Designing a minibinder against glutaredoxin

The target is glutaredoxin from Pseudomonadota: MSRSVLDQSCIHPSAVSSVGGGYQETLNEVQQALAENSIVVVGMAQNPFCRKARQQLQKSGHSFCDLSYGSYFSQWHRRLAIKLWSGWPSLPMVFVNGVLIGGANELQALASSGELDTLLSDKK

The starting binder is: SEEEKARNALYIMIEMAQDYVLAKKYLGSKETPEEQAEKLRKMLKKMAGNNKKVIELMRKMLENVPKEVDPEVKELVKKVIEEELEKLN

Co-folded model of the target and the binder:
């Protein structure tokens, strides 16, 4: 089932800075990280699932970019903007070669099946 | 530890409730408080189960969260925690 979002080409340039809850700079940061890194984790402090994802990637020996947006008492708007942009409802968000694979559980499954290593071997 | 489990569960519920409040305020969300409360109950059950001590710690910790937490968020989370504790008596 595809996610319904308004196409960027259908947004007037003067409105662009307001799209995504007004946090375009944060979204640009995430997109730049996706362009520059094979694995990106978007997360937050003090979240056990974000810790699980980071620890799993550290254990696997794969390098990754770790983007962290606040804690439970700060930066709520930024985290919400990222969730609306990606369509994934929670943190962490794990991207492999620019493709959202899900959160900590989905990363665990890819790593356990060997698919994570395969994806990284084929291309970045 | 039971304190770590309580903190993790409470903070995730706060994040969920904060998303709900912001979506209602800025995005015109039609989600009702009752629908959000059900999501919070499911998360509470997932993370704390029927462990009354953990849930009591969550209630105590909730009273000491920073003032920056929206009162609506705090009240919704408090309601769910208190309802679950009452079921365990």
């Amino acid at each position: 089932m595809s996610r319904s979002v308004l196409d960027q080409s259908c947004i007037h340039p003067s409105a662009v800075s307001s799209v995504g809850g007004g946090y375009q700079e944060t979204l640009n940061e995430v997109q730049q990280a996706l362009a520059e890194n094979s694995i990106v984790v978007v997360g937050m402090a003090q979240n056990p699932f974000c810790r699980k994802a980071r620890q799993q990637l550290q254990k696997s020996g794969h390098s990754f970019c770790d983007l962290s947006y606040g804690s439970y008492f700060s930066q709520w708007h930024r985290r919400l903007a990222i969730k609306l942009w990606s369509g994934w409802p929670s943190l962490p968000m794990v991207f492999v070669n620019g493709v959202l694979i899900g959160g900590a559980n989905e990363l665990q499954a890819l790593a356990s099946s060997g698919e994570l290593d395969t994806l990284l071997s084929d291309k970045k | 530890s039971e304190e770590e489990k309580a903190r993790n569960a409470l903070y995730i519920m706060i994040e969920m409730a904060q998303d709900y409040v912001l979506a209602k305020k800025y995005l015109g969300s039609k989600e009702t408080p009752e629908e959000q409360a059900e999501k919070l109950r499911k998360m509470l059950k997932k993370m704390a189960g029927n462990n009354k001590k953990v849930i009591e710690l969550m209630r105590k910790m909730l009273e000491n969260v920073p003032k920056e937490v929206d009162p609506e968020v705090k009240e919704l989370v408090k309601k769910v925690i208190e309802e679950e504790l009452e079921k365990l008596n």

Every structure and binding effect described here is a computational prediction, not a measurement.

Design 1. We begin with V65Q, in a binder loop where Val65 rests against the target's Phe73. In this model, the edit appears to leave the binder worse at binding than its parent, the starting design. The variant has no reliable placement on the target, so we cannot say what Gln65 touches. A polar amide is probably a poor substitute for a nonpolar group beside that aromatic ring. We keep the parent.

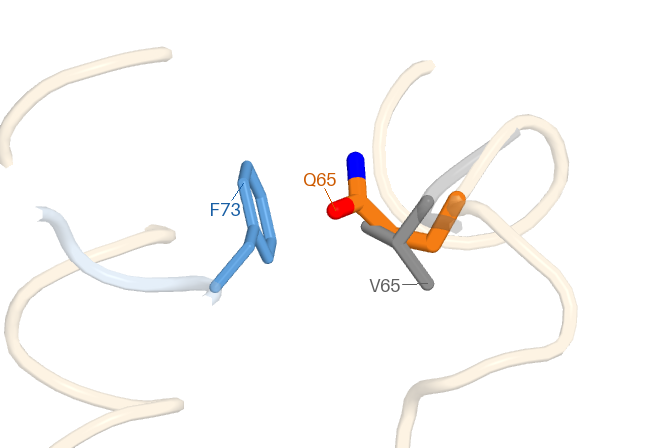
V65Q near the target's Phe73, overlaid on the parent's pose, with the old side chain in gray, the new one in orange and target residues in blue. Dashes in these pictures mark polar contacts in a single prediction; the text goes by what most predictions agree on, which may be fewer bonds.

Design 2. Next is L27F, on the binder's first helix, where Leu27 contacts the target's Leu84. The variant's predicted affinity roughly matches the parent's. Phe27 reaches the target's Leu80 as well as Leu84, and the binder's Asp19 settles against the target's Lys83. This nonpolar patch seems to have room for a ring without rewarding it, so Leu27 stays.

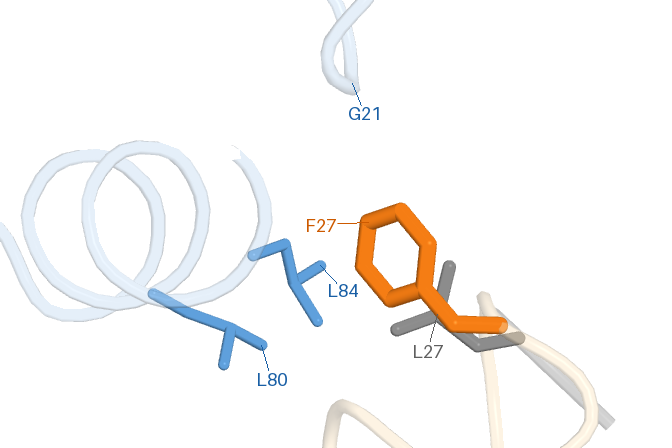
L27F with the target's Gly21, Leu80 and Leu84.

Design 3. Now consider E15K. The binder's Glu15, on the first helix, lies against the target's Tyr72 and forms salt bridges with its Arg79 and Lys83. Predicted binding deteriorates sharply versus the parent, and no dependable pose emerges. The likely reason is electrostatic: the edit removes the acid that pairs with those basic residues and offers them another positive charge. We retain Glu15.

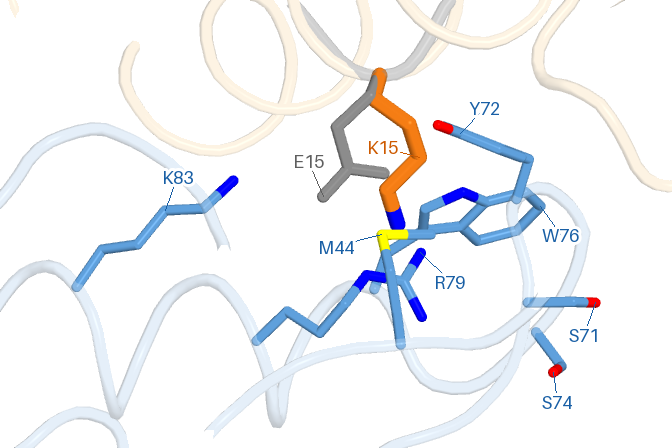
E15K overlaid on the parent's pose, with target residues including Tyr72, Arg79 and Lys83.

Design 4. Further along the same helix we try L22E, where Leu22 touches the target's Trp76, His77 and Leu80. Modelled engagement of the target becomes much stronger. Glu22 still lies against Trp76 and Leu80 but leaves His77. Elsewhere, the binder's Asn8 gains a hydrogen bond to the target's Tyr72, Ile14 meets Phe73, Glu15 moves its packing from Tyr72 to Trp76, and Ile12 releases Pro48. Glu22 makes no salt bridge, so its own contacts do not explain the gain; perhaps it lets the helix seat more favorably. L22E is carried forward in the new parent.

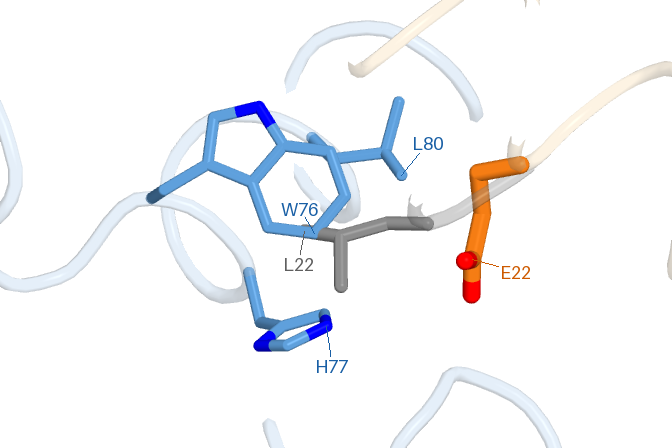
L22E with the target's Trp76, His77 and Leu80.

Design 5. We turn to D19L. On the parent's first helix, Asp19 hydrogen-bonds to the target's Trp76, touches Leu80 and forms a salt bridge with Lys83. The binder with this edit is predicted to be a far weaker hit than the parent, and its position on the target is uncertain. Leucine might suit Leu80, but its side chain can make neither polar interaction, which probably accounts for the loss. Asp19 stays.

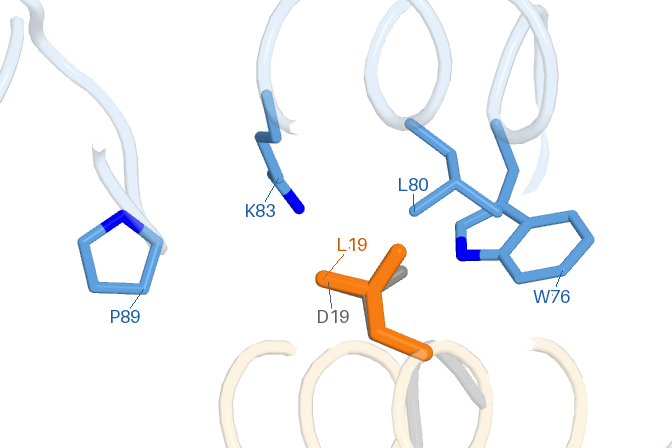
D19L overlaid on the parent's pose, with the target's Trp76, Leu80, Lys83 and Pro89.

Design 6. The next edit is I14M, at a first-helix position where Ile14 leans on the target's Phe73. In the model, this leaves the binder much worse at binding. Met14 finds no consistent contact with the target. The binder also loses the hydrogen bond from Asn8 to the target's Tyr72 and the contact of Met43 with Phe49, while Glu15 shifts from Trp76 back to Tyr72. Both side chains are nonpolar, so shape is the likely issue: branched isoleucine may hold against the ring better than flexible methionine. We keep Ile14.

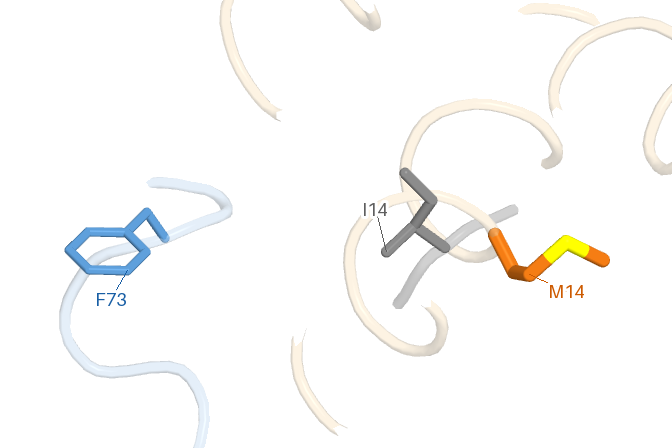
I14M with the target's Phe73.

Design 7. We move to the binder's second helix for M43Y, where Met43 contacts the target's Phe49. Computed affinity decreases relative to the parent. Tyr43 only grazes Phe49. The binder's Ile12 regains the target's Pro48, but Asn8 and Asp19 lose their hydrogen bonds and Glu15 leaves Trp76. A rigid ring may fit this spot less readily than methionine, unsettling the first helix as well. Met43 stays.

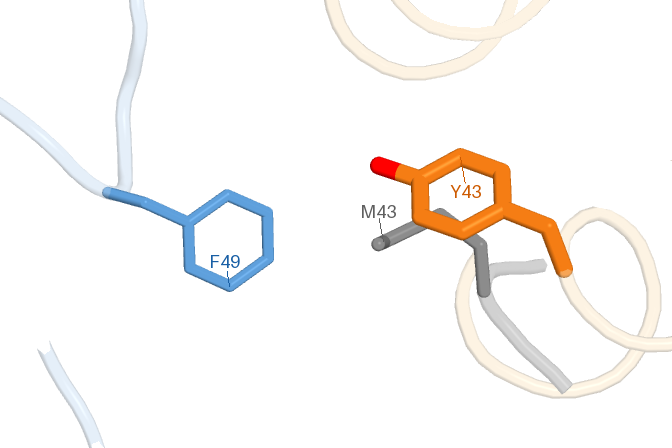
M43Y with the target's Phe49.

Design 8. Back on the first helix, we try Y11I. The binder's Tyr11 sits against the target's Tyr72 and Phe73, neighboring aromatic residues in a loop. Predicted binding falls well below the parent's, and the model cannot place the variant with confidence. Isoleucine is hydrophobic, but it probably lacks the reach and flat face needed to cover both rings. We retain Tyr11.

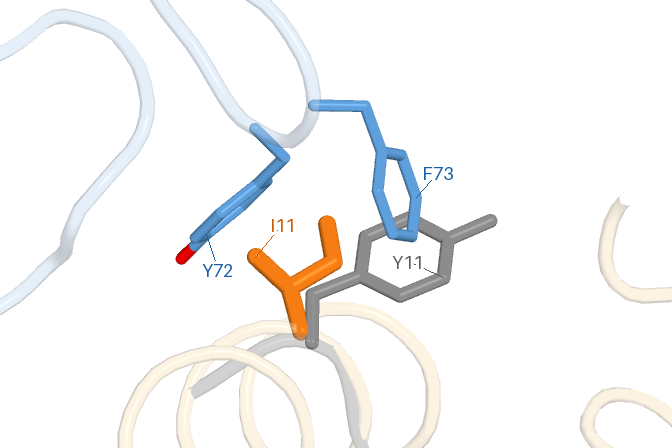
Y11I overlaid on the parent's pose, with the target's Tyr72 and Phe73.

Design 9. With E22M we revisit the binder's Glu22, which rests on the target's Trp76 and Leu80. Engagement of the target is predicted to wane. Met22 keeps those contacts and also reaches the target's Ser18, as does the binder's Tyr26. The binder's Ile12 picks up the target's Pro48, while Asn8 loses its hydrogen bond to Tyr72 and Asp19 leaves Leu80. Leucine and methionine both trail glutamate here, suggesting that a polar or acidic group suits this position, although the contacts do not show why. Glu22 stays.

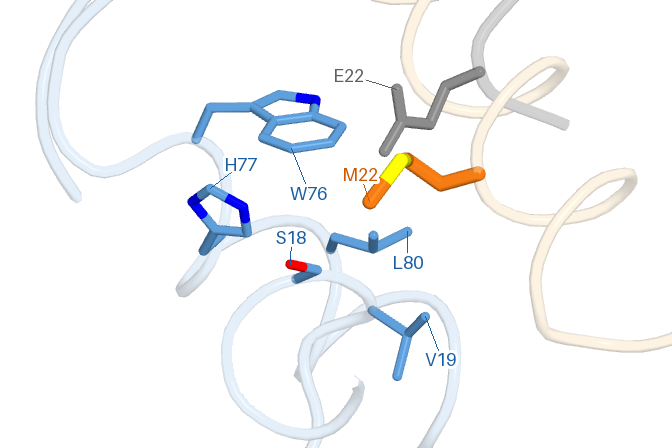
E22M with target residues including Ser18, Trp76, His77 and Leu80.

Design 10. Now we try E15V. In this parent, the binder's Glu15 touches the target's Trp76 and pairs with Arg79 and Lys83. The variant is modelled as a weaker hit than the parent. The pose shifts, and Val15 lies against the target's Met44 and Tyr72. The binder's Ile12 trades the target's Phe49 for Asn47 and Pro48, Met16 takes up Phe49, and Asn8 loses its hold on Pro48 and Tyr72. This new packing apparently cannot make up for the missing salt bridges, so we keep Glu15.

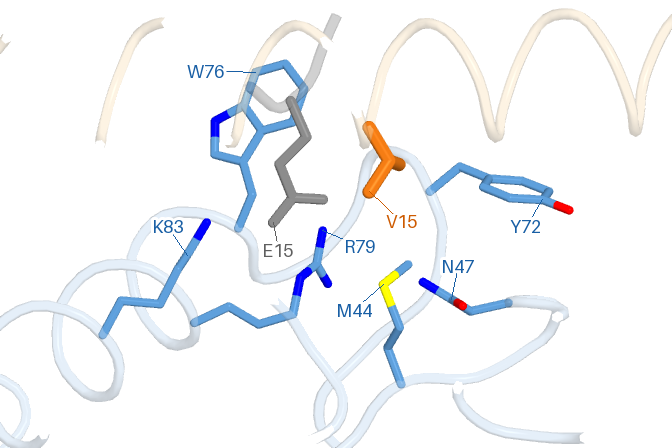
E15V with target residues including Met44, Tyr72, Arg79 and Lys83.

Design 11. Next comes Q18R, on the first helix, where the binder's Gln18 lies against the target's Trp76. In this model, the edit appears to make the binder better at binding. Arg18 keeps the Trp76 contact and adds a hydrogen bond to the backbone of the target's Tyr72. The binder's Ile12 returns to Pro48 and Glu15 moves from Trp76 to Tyr72, while the hydrogen bonds from Asn8 to Tyr72 and Asp19 to Trp76 disappear. Arginine's long side chain can lie along a ring and still reach a backbone oxygen, which plausibly outweighs those losses and the like charge of the target's nearby Arg79. The new parent carries L22E/Q18R.

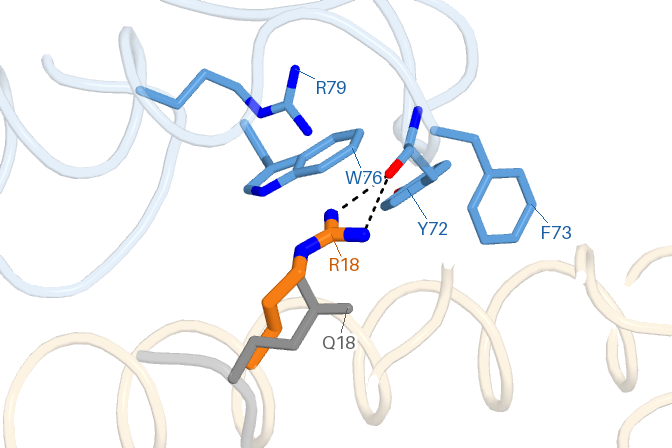
Q18R with the target's Tyr72, Phe73, Trp76 and Arg79.

Design 12. We return to the binder loop with V65M, where Val65 touches the target's Phe73. Computed affinity is about level with the parent's. Met65 just brushes Phe73, and the binder's Ile14, Pro66 and Val69 lose contact with that ring. The contacts do not explain why this costs so little. Set beside V65Q, the result suggests that position 65 tolerates another nonpolar residue better than a polar one. Val65 stays.

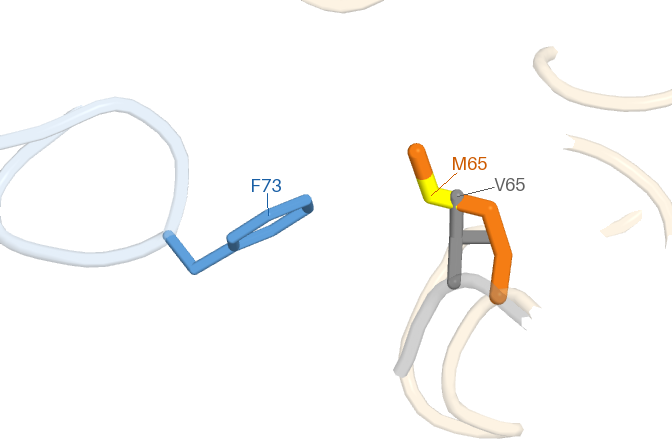
V65M with the target's Phe73.

Design 13. The next edit is Y11N, again replacing the binder tyrosine that spans the target's Tyr72 and Phe73. Binding is predicted to deteriorate greatly versus the parent. The binder adopts a different pose, in which Asn11 has no lasting contact with the target. Neither a small polar residue nor isoleucine substitutes for tyrosine, so its large ring probably helps anchor the helix. We keep Tyr11.

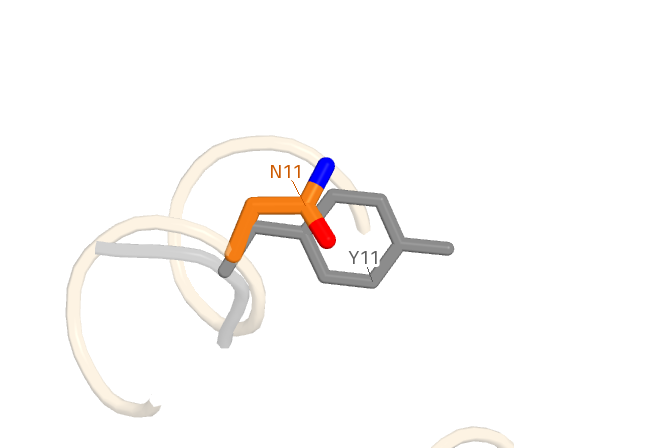
Y11N with the parent overlaid on the variant's pose, and no target residue near enough to be drawn.

Design 14. Consider E15Y, with the binder's Glu15 now against the target's Tyr72 and still paired with Arg79 and Lys83. Modelled engagement drops steeply, and there is no trustworthy pose from which to read new contacts. Basic, small nonpolar and aromatic replacements have all fared worse than glutamate, pointing to its negative charge as the feature that matters. Glu15 stays.

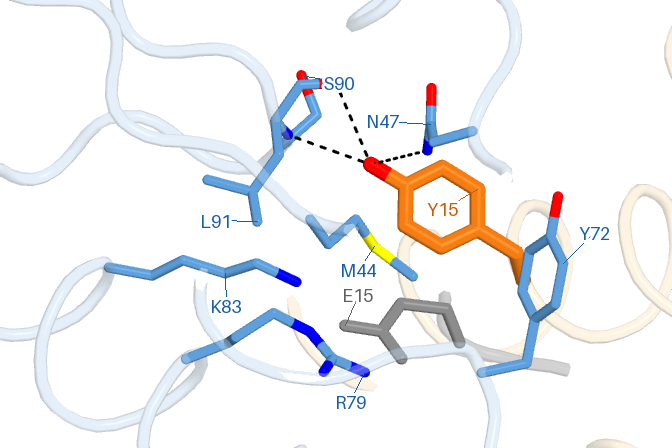
E15Y with target residues including Met44, Tyr72, Arg79 and Lys83.

Design 15. We now try R18D. The binder's Arg18 rests on the target's Trp76, hydrogen-bonds to the Tyr72 backbone and sits close to the positive Arg79. This variant is expected to be a much weaker hit than the parent, and its docking is unresolved. An acid might seem a natural partner for Arg79, but aspartate is short and cannot donate that hydrogen bond. Reach and hydrogen bonding seem to matter more here than opposite charge, and we retain Arg18.

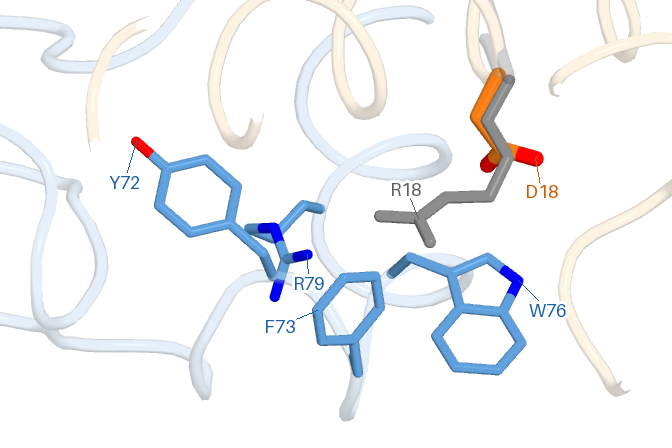
R18D overlaid on the parent's pose, with the target's Tyr72, Phe73, Trp76 and Arg79.

Design 16. With D19W we replace the binder's Asp19, which touches the target's Leu80 and Lys83 and forms a salt bridge with the latter. In the model, the edit leaves the binder far worse at binding. Trp19 spreads over the target's Leu80, Lys83, Leu84 and Pro89, while the binder's Glu15 gains Trp76 and Tyr26 gains Gly20 and Leu84. However, the salt bridge from position 19 is gone, and Arg18 moves away from the target's Arg79 and loses its hydrogen bond to Tyr72. As with D19L, nonpolar bulk seems a poor exchange for an acid facing Lys83. Asp19 stays.

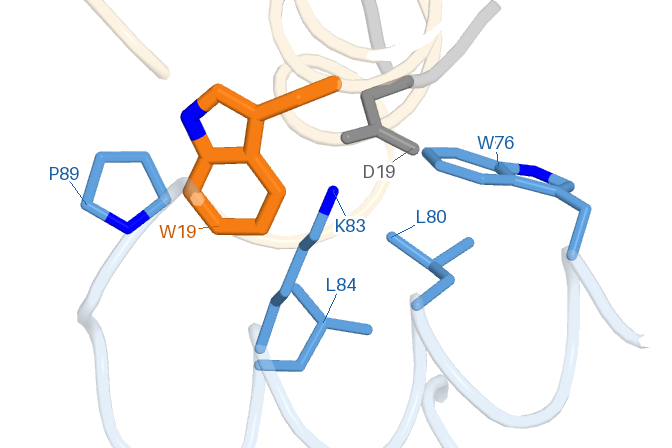
D19W with the target's Trp76, Leu80, Lys83, Leu84 and Pro89.

The best design overall is design 11, carrying L22E/Q18R. It is predicted to bind far better than the starting binder, with a confidently modelled interface.

Its sequence is: SEEEKARNALYIMIEMARDYVEAKKYLGSKETPEEQAEKLRKMLKKMAGNNKKVIELMRKMLENVPKEVDPEVKELVKKVIEEELEKLN

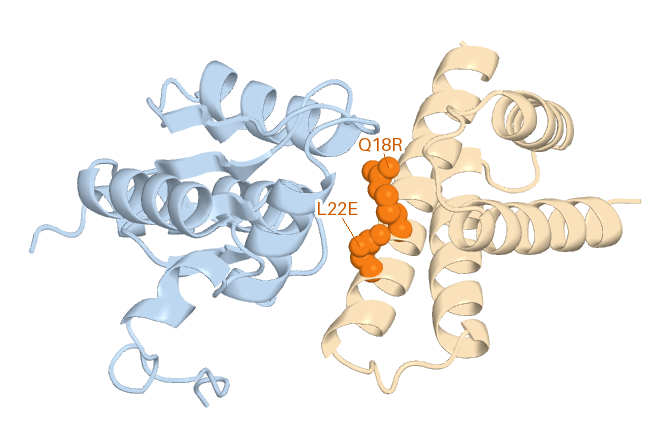
The final complex, with the target in pale blue, the binder in pale orange and the side chains changed by L22E/Q18R as orange spheres.

So what does this glutaredoxin want from a binder? The predictions favor an interface carried mainly by the binder's first helix, with an aromatic ring at position 11 against the target's Tyr72 and Phe73, and a branched isoleucine at 14 against Phe73. They favor acids at binder positions 15 and 19, with Glu15 facing the target's Arg79 and Lys83, and Asp19 facing Lys83. At binder position 18, they favor a long hydrogen-bond donor, arginine, that lies on the target's Trp76 and reaches the Tyr72 backbone. At 22, beside the target's Leu80, they prefer glutamate to leucine or methionine.

Around that core, the binder's Asn8, Ile12, Lys46 and Met47 cover the target's Pro48 and Phe49, though these positions remain untested. Leucine or phenylalanine serves at binder position 27, and valine or methionine at 65. The predictions argue against removing either acid at 15 or 19, shrinking the side chain at 11 or putting aspartate at 18, and against methionine at 14, tyrosine at 43 or glutamine at 65. Above all, they favor keeping the salt bridges over trading them for extra nonpolar contact.